# A nanobody against an Imm51 family immunity protein

The target is an Imm51 family immunity protein from Actinomycetes, possibly a single domain of it. The site spans several β-strands and their adjoining loops.

Target sequence: MAESIQVHRVPRQGYDCTFYCGALGADAAIHHEGHEPNGYFLEGLLRYLDPDLAEAVELDSEAGMFSVFGKRRQMKKVQRLLSPYLHDGDRVTTALRAAEAENFQFDD

Starting nanobody (VHH): QVQLQESGGGLVQAGGSLKLSCTASGLIDDIHLMGWFRQIARKKREFVASIYADDDTTNYLDSVKGRFIISRDDAKNTLYLQMNSLKPEDTAVYYCAAIAITLVGGKNKAYLYWGQGTQVTVSS

Predicted structure:
């Protein structure tokens, strides 16, 4: 199983969570639910799980990568919120169906 | 503004070893993370290994852990993948990747770059 989210230091004395998309254990389940498991989708998942955090951090993802910047405590929370979903297809499926029932729009 | 060029692919028998190289050029000071991906025929490109430039933290696909070693040489701006105990299922096109992070207008921006790929073929 590939490693989950890492927190690193960036040039502005802040921190980041940056990693490649396309190699996560939940990718197949995300596809099955009609989404692309790309950086845009993961930003959407963050917005669904913690909208206040998502608004407070810098989001700069694209199709091939997830990339988020902020303070160390914010990045640790991003890591904690997303990590359980990246390799657990059942958990992500449950979240996606709940989000659909709430009419939440992922930008994937 | 980062160019990546892979080399070192080829044909090798099962159980053998091969070392891939990827030379980075251009605006390489901003490289934050480098990695290797592979594309097995008729499948999506899959993550193989990555290494962070700041602390050399590595990550590996579970099926290659213990057999493949990612490393880099800062002086040569070169990323390596040492592939040992090769199996026929490791046959793929291997791609070098880099993520650079820089400041644009006072904000952090992340950019993803890919090489052109190098073929690795492992025969039985």
């Amino acid at each position: 199983m590939a490693e989950s989210i890492q927190v690193h230091r960036v040039p502005r004395q802040g921190y980041d969570c940056t990693f490649y998309c396309g190699a996560l254990g939940a990718d197949a389940a995300i596809h099955h639910e009609g989404h692309e498991p790309n950086g845009y989708f993961l930003e959407g998942l963050l917005r669904y799980l913690d909208p206040d955090l998502a608004e407070a951090v810098e989001l700069d993802s694209e199709a091939g990568m997830f990339s988020v910047f902020g303070k160390r405590r914010q990045m640790k929370k991003v890591q904690r919120l997303l990590s359980p979903y990246l390799h657990d297809g059942d958990r992500v499926t449950t979240a996606l169906r709940a989000a659909e029932a709430e009419n939440f729009q992922f930008d994937d | 503004q980062v160019q990546l060029q892979e080399s070192g692919g080829g044909l090798v028998q099962a159980g053998g070893s091969l070392k891939l190289s990827c030379t980075a050029s251009g605006l390489i000071d901003d490289i934050h993370l480098m990695g290797w991906f592979r594309q097995i025929a008729r499948k999506k490109r899959e993550f193989v290994a990555s290494i962070y430039a700041d602390d050399d933290t590595t990550n590996y696909l579970d099926s290659v852990k213990g057999r493949f070693i990612i490393s880099r040489d800062d002086a040569k701006n070169t990323l390596y993948l040492q592939m040992n105990s090769l199996k026929p299922e490791d046959t793929a096109v291997y791609y070098c990747a880099a993520i650079a992070i820089t400041l644009v207008g006072g904000k952090n921006k992340a950019y993803l770059y890919w090489g052109q790929g190098t073929q690795v073929t492992v025969s039985s």

All structures and binding outcomes here are computed, and none comes from an experiment. Numbering runs sequentially along each chain, without an antibody scheme. Mutations are always in the binder, and each variant is made from the best design so far.

## Around target Tyr20 and Met65

Leu33→Phe alters a CDR1 residue that rests against target Tyr20. Predicted affinity is much lower, and no reliable complex emerges. The rigid ring may be too large for the space beside the tyrosine.

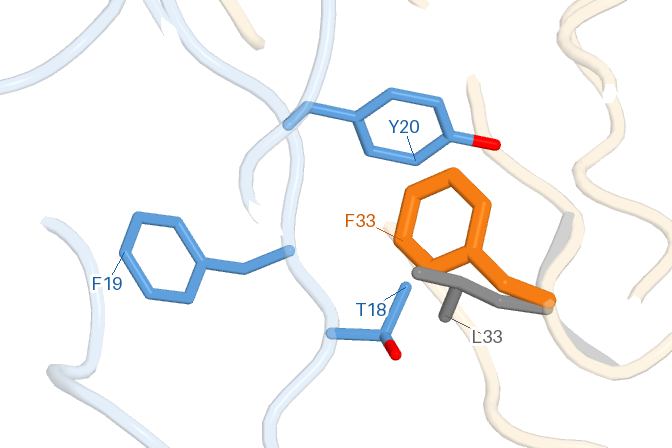
Leu33→Phe overlaid on the earlier pose, with the old side chain gray, the new one orange, and target Thr18, Phe19 and Tyr20 blue. Only one of the repeated predictions is pictured each time, with dashes for its possible hydrogen bonds; the text follows the consensus of the predictions, so the two can differ.

Ser50→Ile changes a CDR2 residue with no consistent target contact. By the model, this variant is far less likely to bind. Lost contacts cannot explain that, though a branched side chain might crowd the interface.

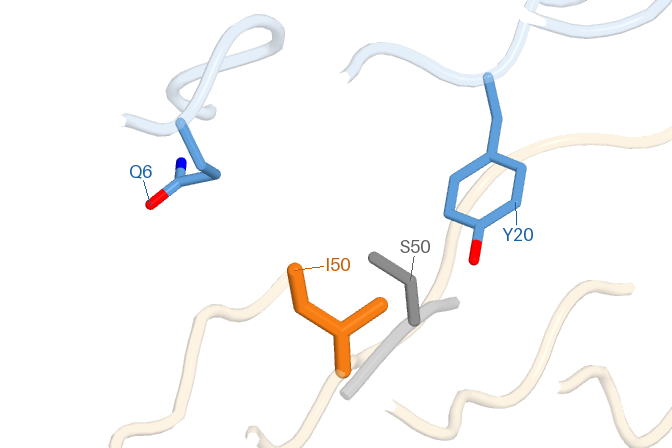
Ser50→Ile with target Gln6 and Tyr20.

Tyr111→Ala removes a CDR3 ring that only grazes target Glu62 and Met65. The mutation is predicted to be severely damaging. Such light contact suggests an indirect role, perhaps in supporting the shape of CDR3.

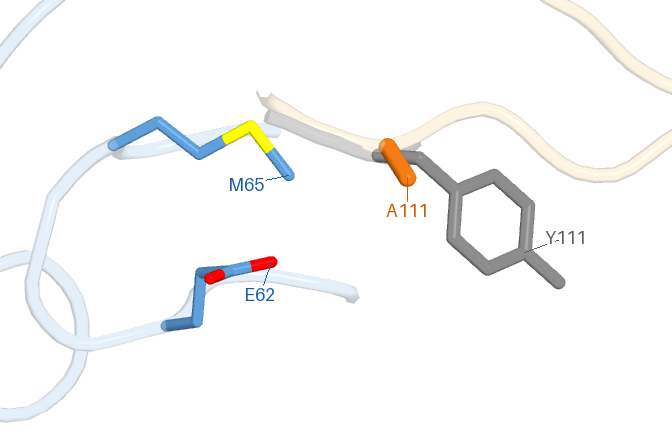
Tyr111→Ala on the earlier pose, with target Glu62 and Met65.

## Target His8, Asp60 and the neighbouring strands

Asp54→Leu replaces a CDR2 carboxylate that hydrogen-bonds to target His8. Predicted affinity is higher, and Leu54 is carried forward. The leucine lies against His8, whose ring may suit a nonpolar neighbour better than a charge that must shed water. Elsewhere, binder Ser50 now meets target Tyr20, while binder Asp62 loses its hydrogen bond to the target Met1 backbone.

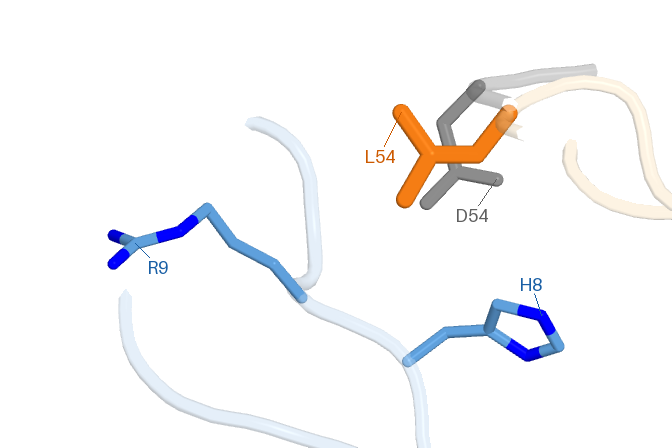
Asp54→Leu with target His8 and Arg9.

Ala110→Phe enlarges a CDR3 residue that touches target Met65 and hydrogen-bonds through its backbone to target Asp60. The modelled interaction gets much weaker, leaving the binder's placement uncertain. So close a backbone approach probably leaves no room for a ring.

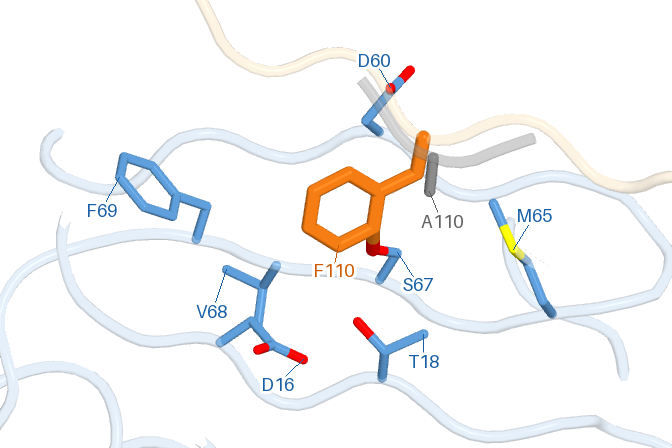
Ala110→Phe amid target residues including Asp60, Met65, Ser67 and Phe69.

Tyr52→Pro replaces a CDR2 residue that contacts target Gln6 and His8 and hydrogen-bonds to the target Thr18 backbone. Predicted affinity falls sharply. Proline presumably cannot reach these partners, and it may also distort the loop.

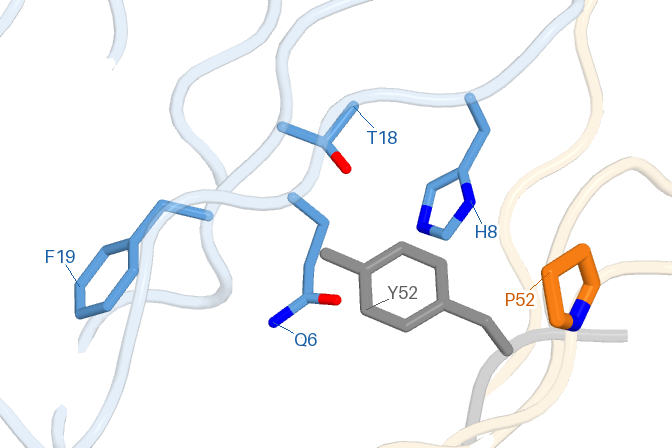
Tyr52→Pro with target Gln6, His8 and Thr18.

Tyr52→Ser puts a small polar residue at the same position, facing target Gln6, His8 and Thr18. This too is predicted to be highly damaging. A hydroxyl alone seems insufficient without the ring that provides packing and reach.

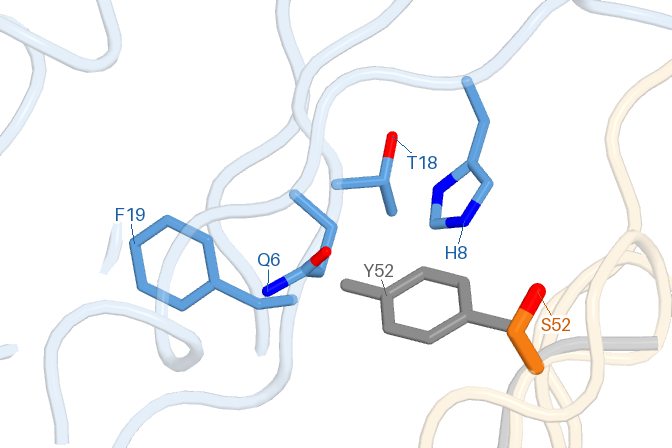
Tyr52→Ser on the earlier pose, with target Gln6, His8 and Thr18.

Asp55→Tyr/Ile99→Thr/Ile101→Ala spans CDR2 and CDR3. Binder Asp55 hydrogen-bonds to target His8, Ile99 covers target Thr18, Tyr20 and Met65, and Ile101 meets target Val10 and Phe69. The model finds binding far less likely and gives no dependable arrangement. Lost hydrophobic surface or new bulk could be responsible, but the effects cannot be separated here.

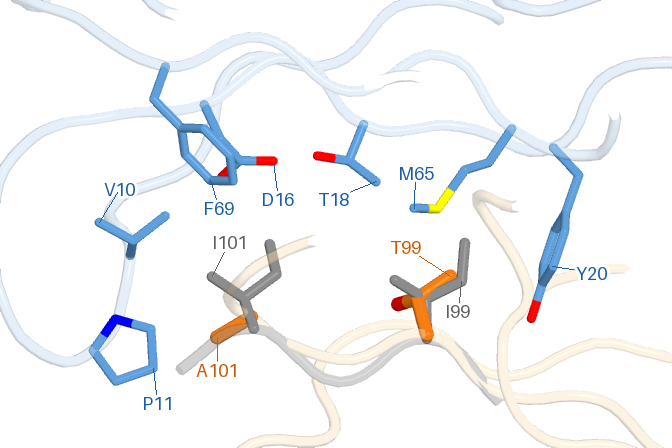
Ile99→Thr/Ile101→Ala on the earlier pose, with target Val10, Tyr20, Met65 and Phe69.

Met34→Arg introduces a charge at a CDR1 position that just brushes target Tyr20. Predicted affinity is far lower. This side chain usually points into a nanobody's core, so arginine may disturb the fold beneath the loop.

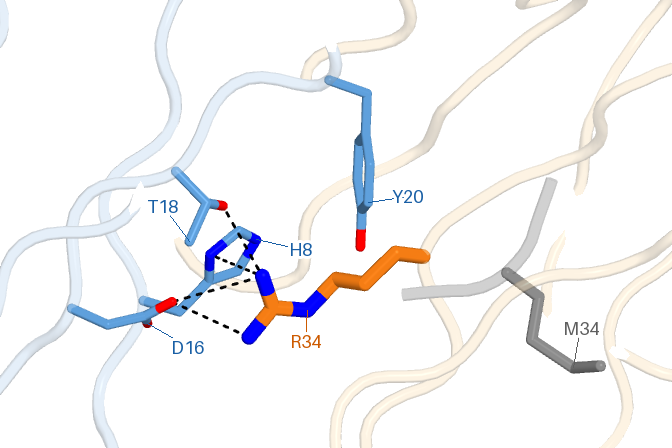
Met34→Arg with target His8, Asp16, Thr18 and Tyr20.

Ile101→Pro changes the CDR3 residue lying on target Val10 and Phe69. The modelled interaction weakens greatly, with no well-defined complex. Proline probably gives up hydrophobic coverage while restricting the backbone.

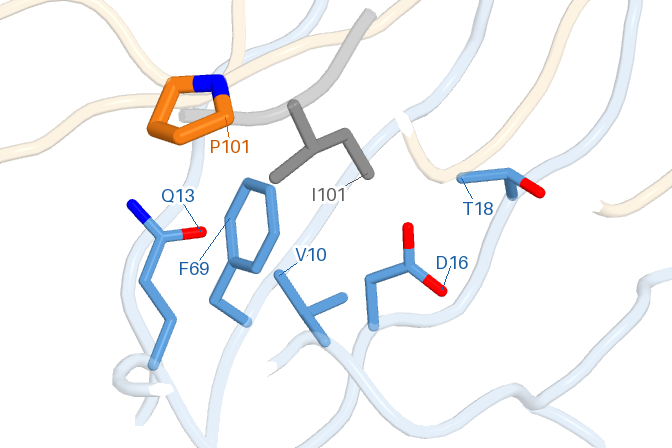
Ile101→Pro with target Val10, Asp16 and Phe69.

Leu54→Pro exchanges the leucine that sits against target His8. The prediction is that this is very damaging. Both aspartate and leucine allow a modelled complex, so the likely problem is proline's constraint on the CDR2 turn.

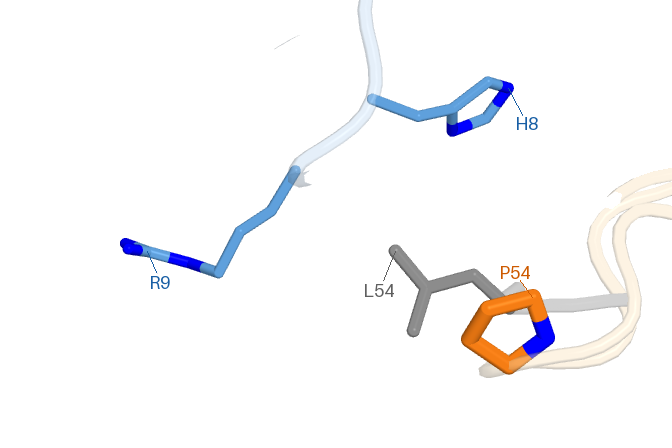
Leu54→Pro with target His8 and Arg9.

Leu54→Asp/Ile99→Thr/Leu112→Gln makes three hydrophobic positions polar. Binder Leu54 contacts target His8, Ile99 contacts target Thr18, Tyr20 and Met65, and Leu112 contacts target Tyr20, Glu62 and Gly64. Binding becomes much less likely, by the model. Restoring Asp54 undoes an earlier gain and Gln112 may pack poorly, but no single cause is isolated.

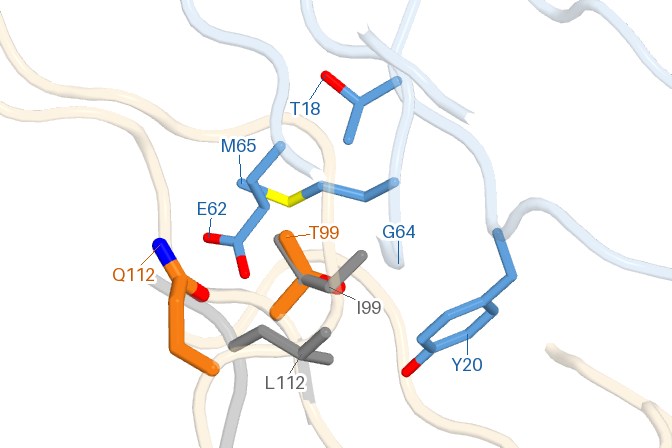
Ile99→Thr/Leu112→Gln on the earlier pose, with target Tyr20, Glu62 and Met65.

Tyr52→Thr places a short, branched alcohol where tyrosine reaches target Gln6, His8 and Thr18. Predicted affinity is again much lower. As with proline and serine, no convincing complex forms, which points to a need for tyrosine's length and flat surface.

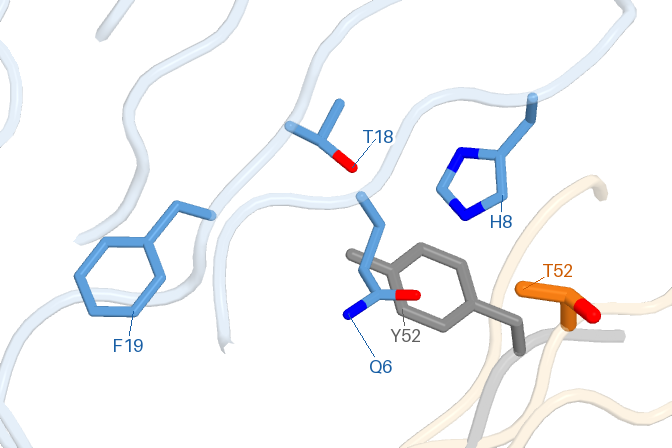
Tyr52→Thr with target Gln6, His8 and Thr18.

## From target Tyr20 across to Glu58 and Phe69

Gly35→Asn adds a side chain where CDR1 makes only glancing contact with target Tyr20. The modelled interaction gets weaker, and the mutation is not kept. Asn35 does touch Tyr20 and hydrogen-bond to it, and the binder gains contacts with target Arg9, Val10 and Glu58. However, binder Leu33 and Phe47 both lose their packing against Tyr20, and Phe47 also leaves target Ala23. The new bond apparently displaces more valuable nonpolar contacts.

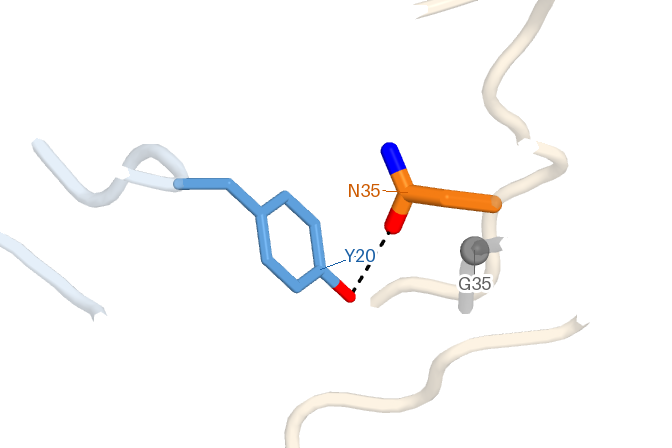
Gly35→Asn with target Tyr20.

Asn108→Arg lengthens a CDR3 residue that leans on target Phe69. The mutation is predicted to be advantageous and joins the best design so far. Arg108 keeps that contact, reaches target Val10, hydrogen-bonds to the target Pro11 backbone and forms a salt bridge with target Glu58. Nearby, binder Leu103 gains contact with Pro11, and the binder Gly106 backbone bonds to target Arg12. Arginine probably suits this spot because its stem covers a hydrophobic patch while its tip meets an acid.

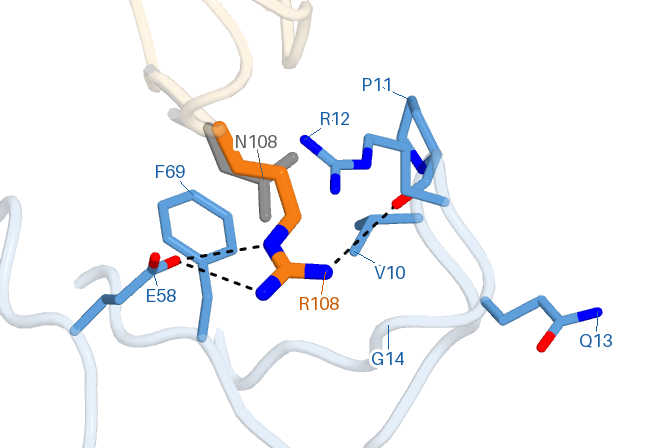
Asn108→Arg with target Val10, Pro11, Glu58 and Phe69.

Ile99→Thr, now on its own, alters the residue covering target Thr18, Tyr20 and Met65. Predicted affinity rises, and Thr99 is retained. It still touches Tyr20 and Met65, and hydrogen-bonds to Tyr20 through both backbone and side chain. The binder Leu33 backbone also bonds to Tyr20, and binder Tyr52 settles against Thr18. In exchange, binder Ala97 loses its hold on Tyr20, and Arg108 its bond to target Pro11.

Threonine seems to satisfy the target tyrosine's hydroxyl while keeping a branched shape. The two earlier combinations containing it probably suffered from their other mutations, although they also lacked Arg108.

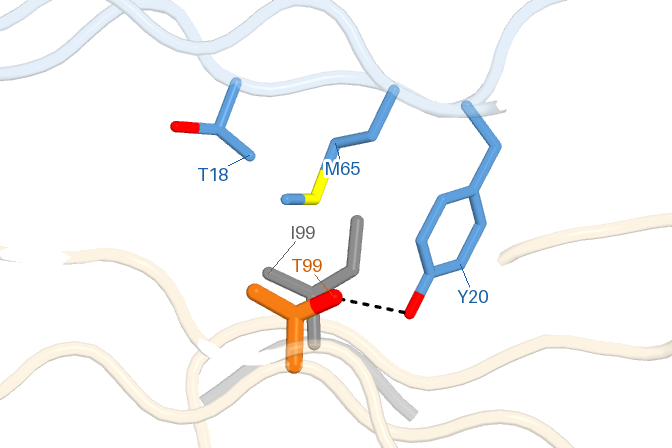
Ile99→Thr with target Thr18, Tyr20 and Met65.

## The CDR3 and CDR2 footprints

Thr99→Asp/Ile101→Phe/Leu103→Met changes the CDR3 residues that meet, respectively, target Tyr20 and Met65, target Val10 and Phe69, and target Arg12. The modelled interaction is far weaker, and the binder has no settled position. A buried charge at 99 or crowding at 101 is plausible, but neither is tested alone.

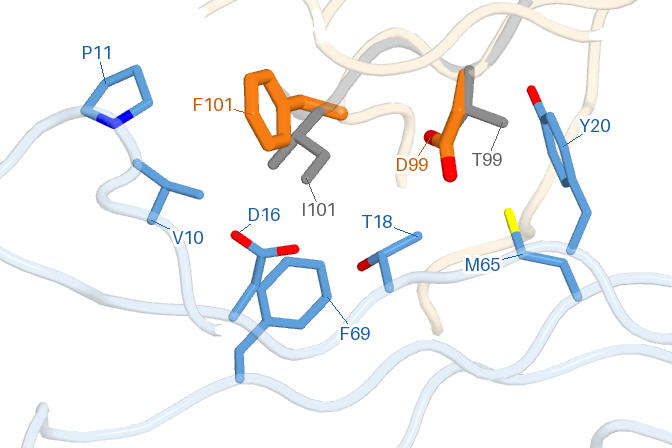
Thr99→Asp/Ile101→Phe on the earlier pose, with target Val10, Tyr20, Met65 and Phe69.

Leu54→Ala/Thr57→Ile/Lys109→Arg involves both loops. Binder Leu54 rests on target His8, Thr57 rests on target Gln6, and Lys109 skims target Asp60 and Phe69. By the model, the variant is more likely to bind, and all three mutations are kept. Ala54 hardly reaches His8, but binder Asp55 now packs there. Ile57 and Arg109 have the same partners as their predecessors, while binder Tyr52 loses its packing against target Thr18. These contacts do not clearly explain the gain, and no one mutation can be credited.

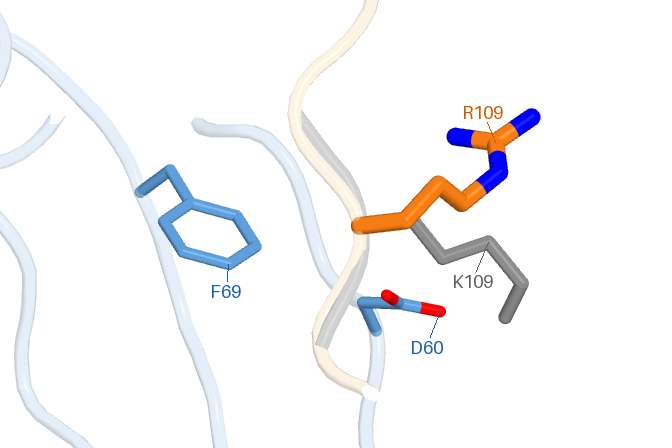
Lys109→Arg with target Asp60 and Phe69.

Thr99→Gly removes the side chain that hydrogen-bonds to target Tyr20 and touches target Met65. Predicted affinity drops steeply, so threonine stays. Glycine probably leaves a gap beside the tyrosine and loosens CDR3.

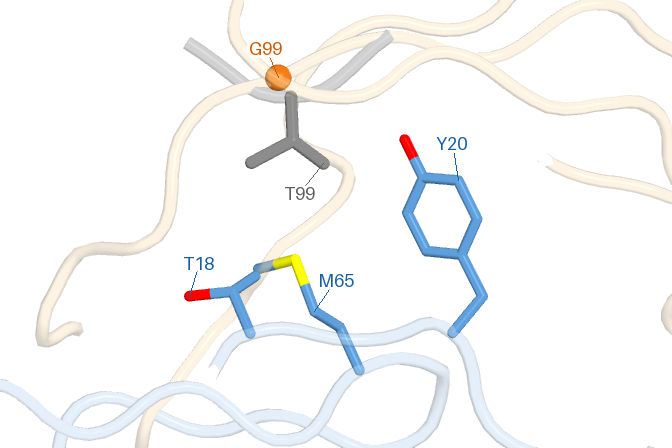
Thr99→Gly on the earlier pose, with target Thr18, Tyr20 and Met65.

## The whole interface

The best design overall carries Asp54→Ala/Thr57→Ile/Ile99→Thr/Asn108→Arg/Lys109→Arg. Its predicted affinity is far higher than the starting design's, and its interface is modelled with confidence.

Final sequence: QVQLQESGGGLVQAGGSLKLSCTASGLIDDIHLMGWFRQIARKKREFVASIYAADDITNYLDSVKGRFIISRDDAKNTLYLQMNSLKPEDTAVYYCAATAITLVGGKRRAYLYWGQGTQVTVSS

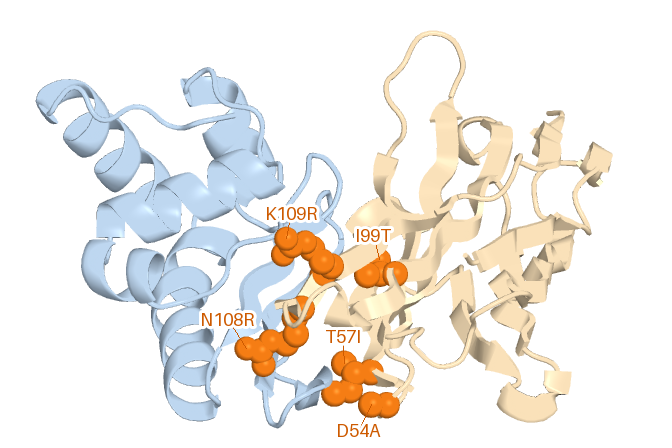
The final complex, with the target pale blue, the binder pale orange and side chains that differ from the start as orange spheres.

The predictions favor a snug enclosure for target Tyr20, formed by binder Leu33, Phe37, Phe47, Ser50 and Leu112, with a small hydrogen-bonding threonine at 99. Over target Val10 and Phe69, they favor the aliphatic Ile101 and an arginine at 108 that also reaches target Glu58. In CDR2, they favor tyrosine at 52 to span target Gln6, His8 and the Thr18 backbone. Binder position 54 is more permissive, taking leucine or, alongside other mutations, alanine.

They disfavor the larger side chains tried at binder positions 33, 35, 50 and 110, and proline at 52, 54 or 101. They also disfavor arginine at 34 and trimming binder Tyr52, Thr99 or Tyr111. Even a residue that scarcely meets the target may be needed to leave room or hold a loop in place.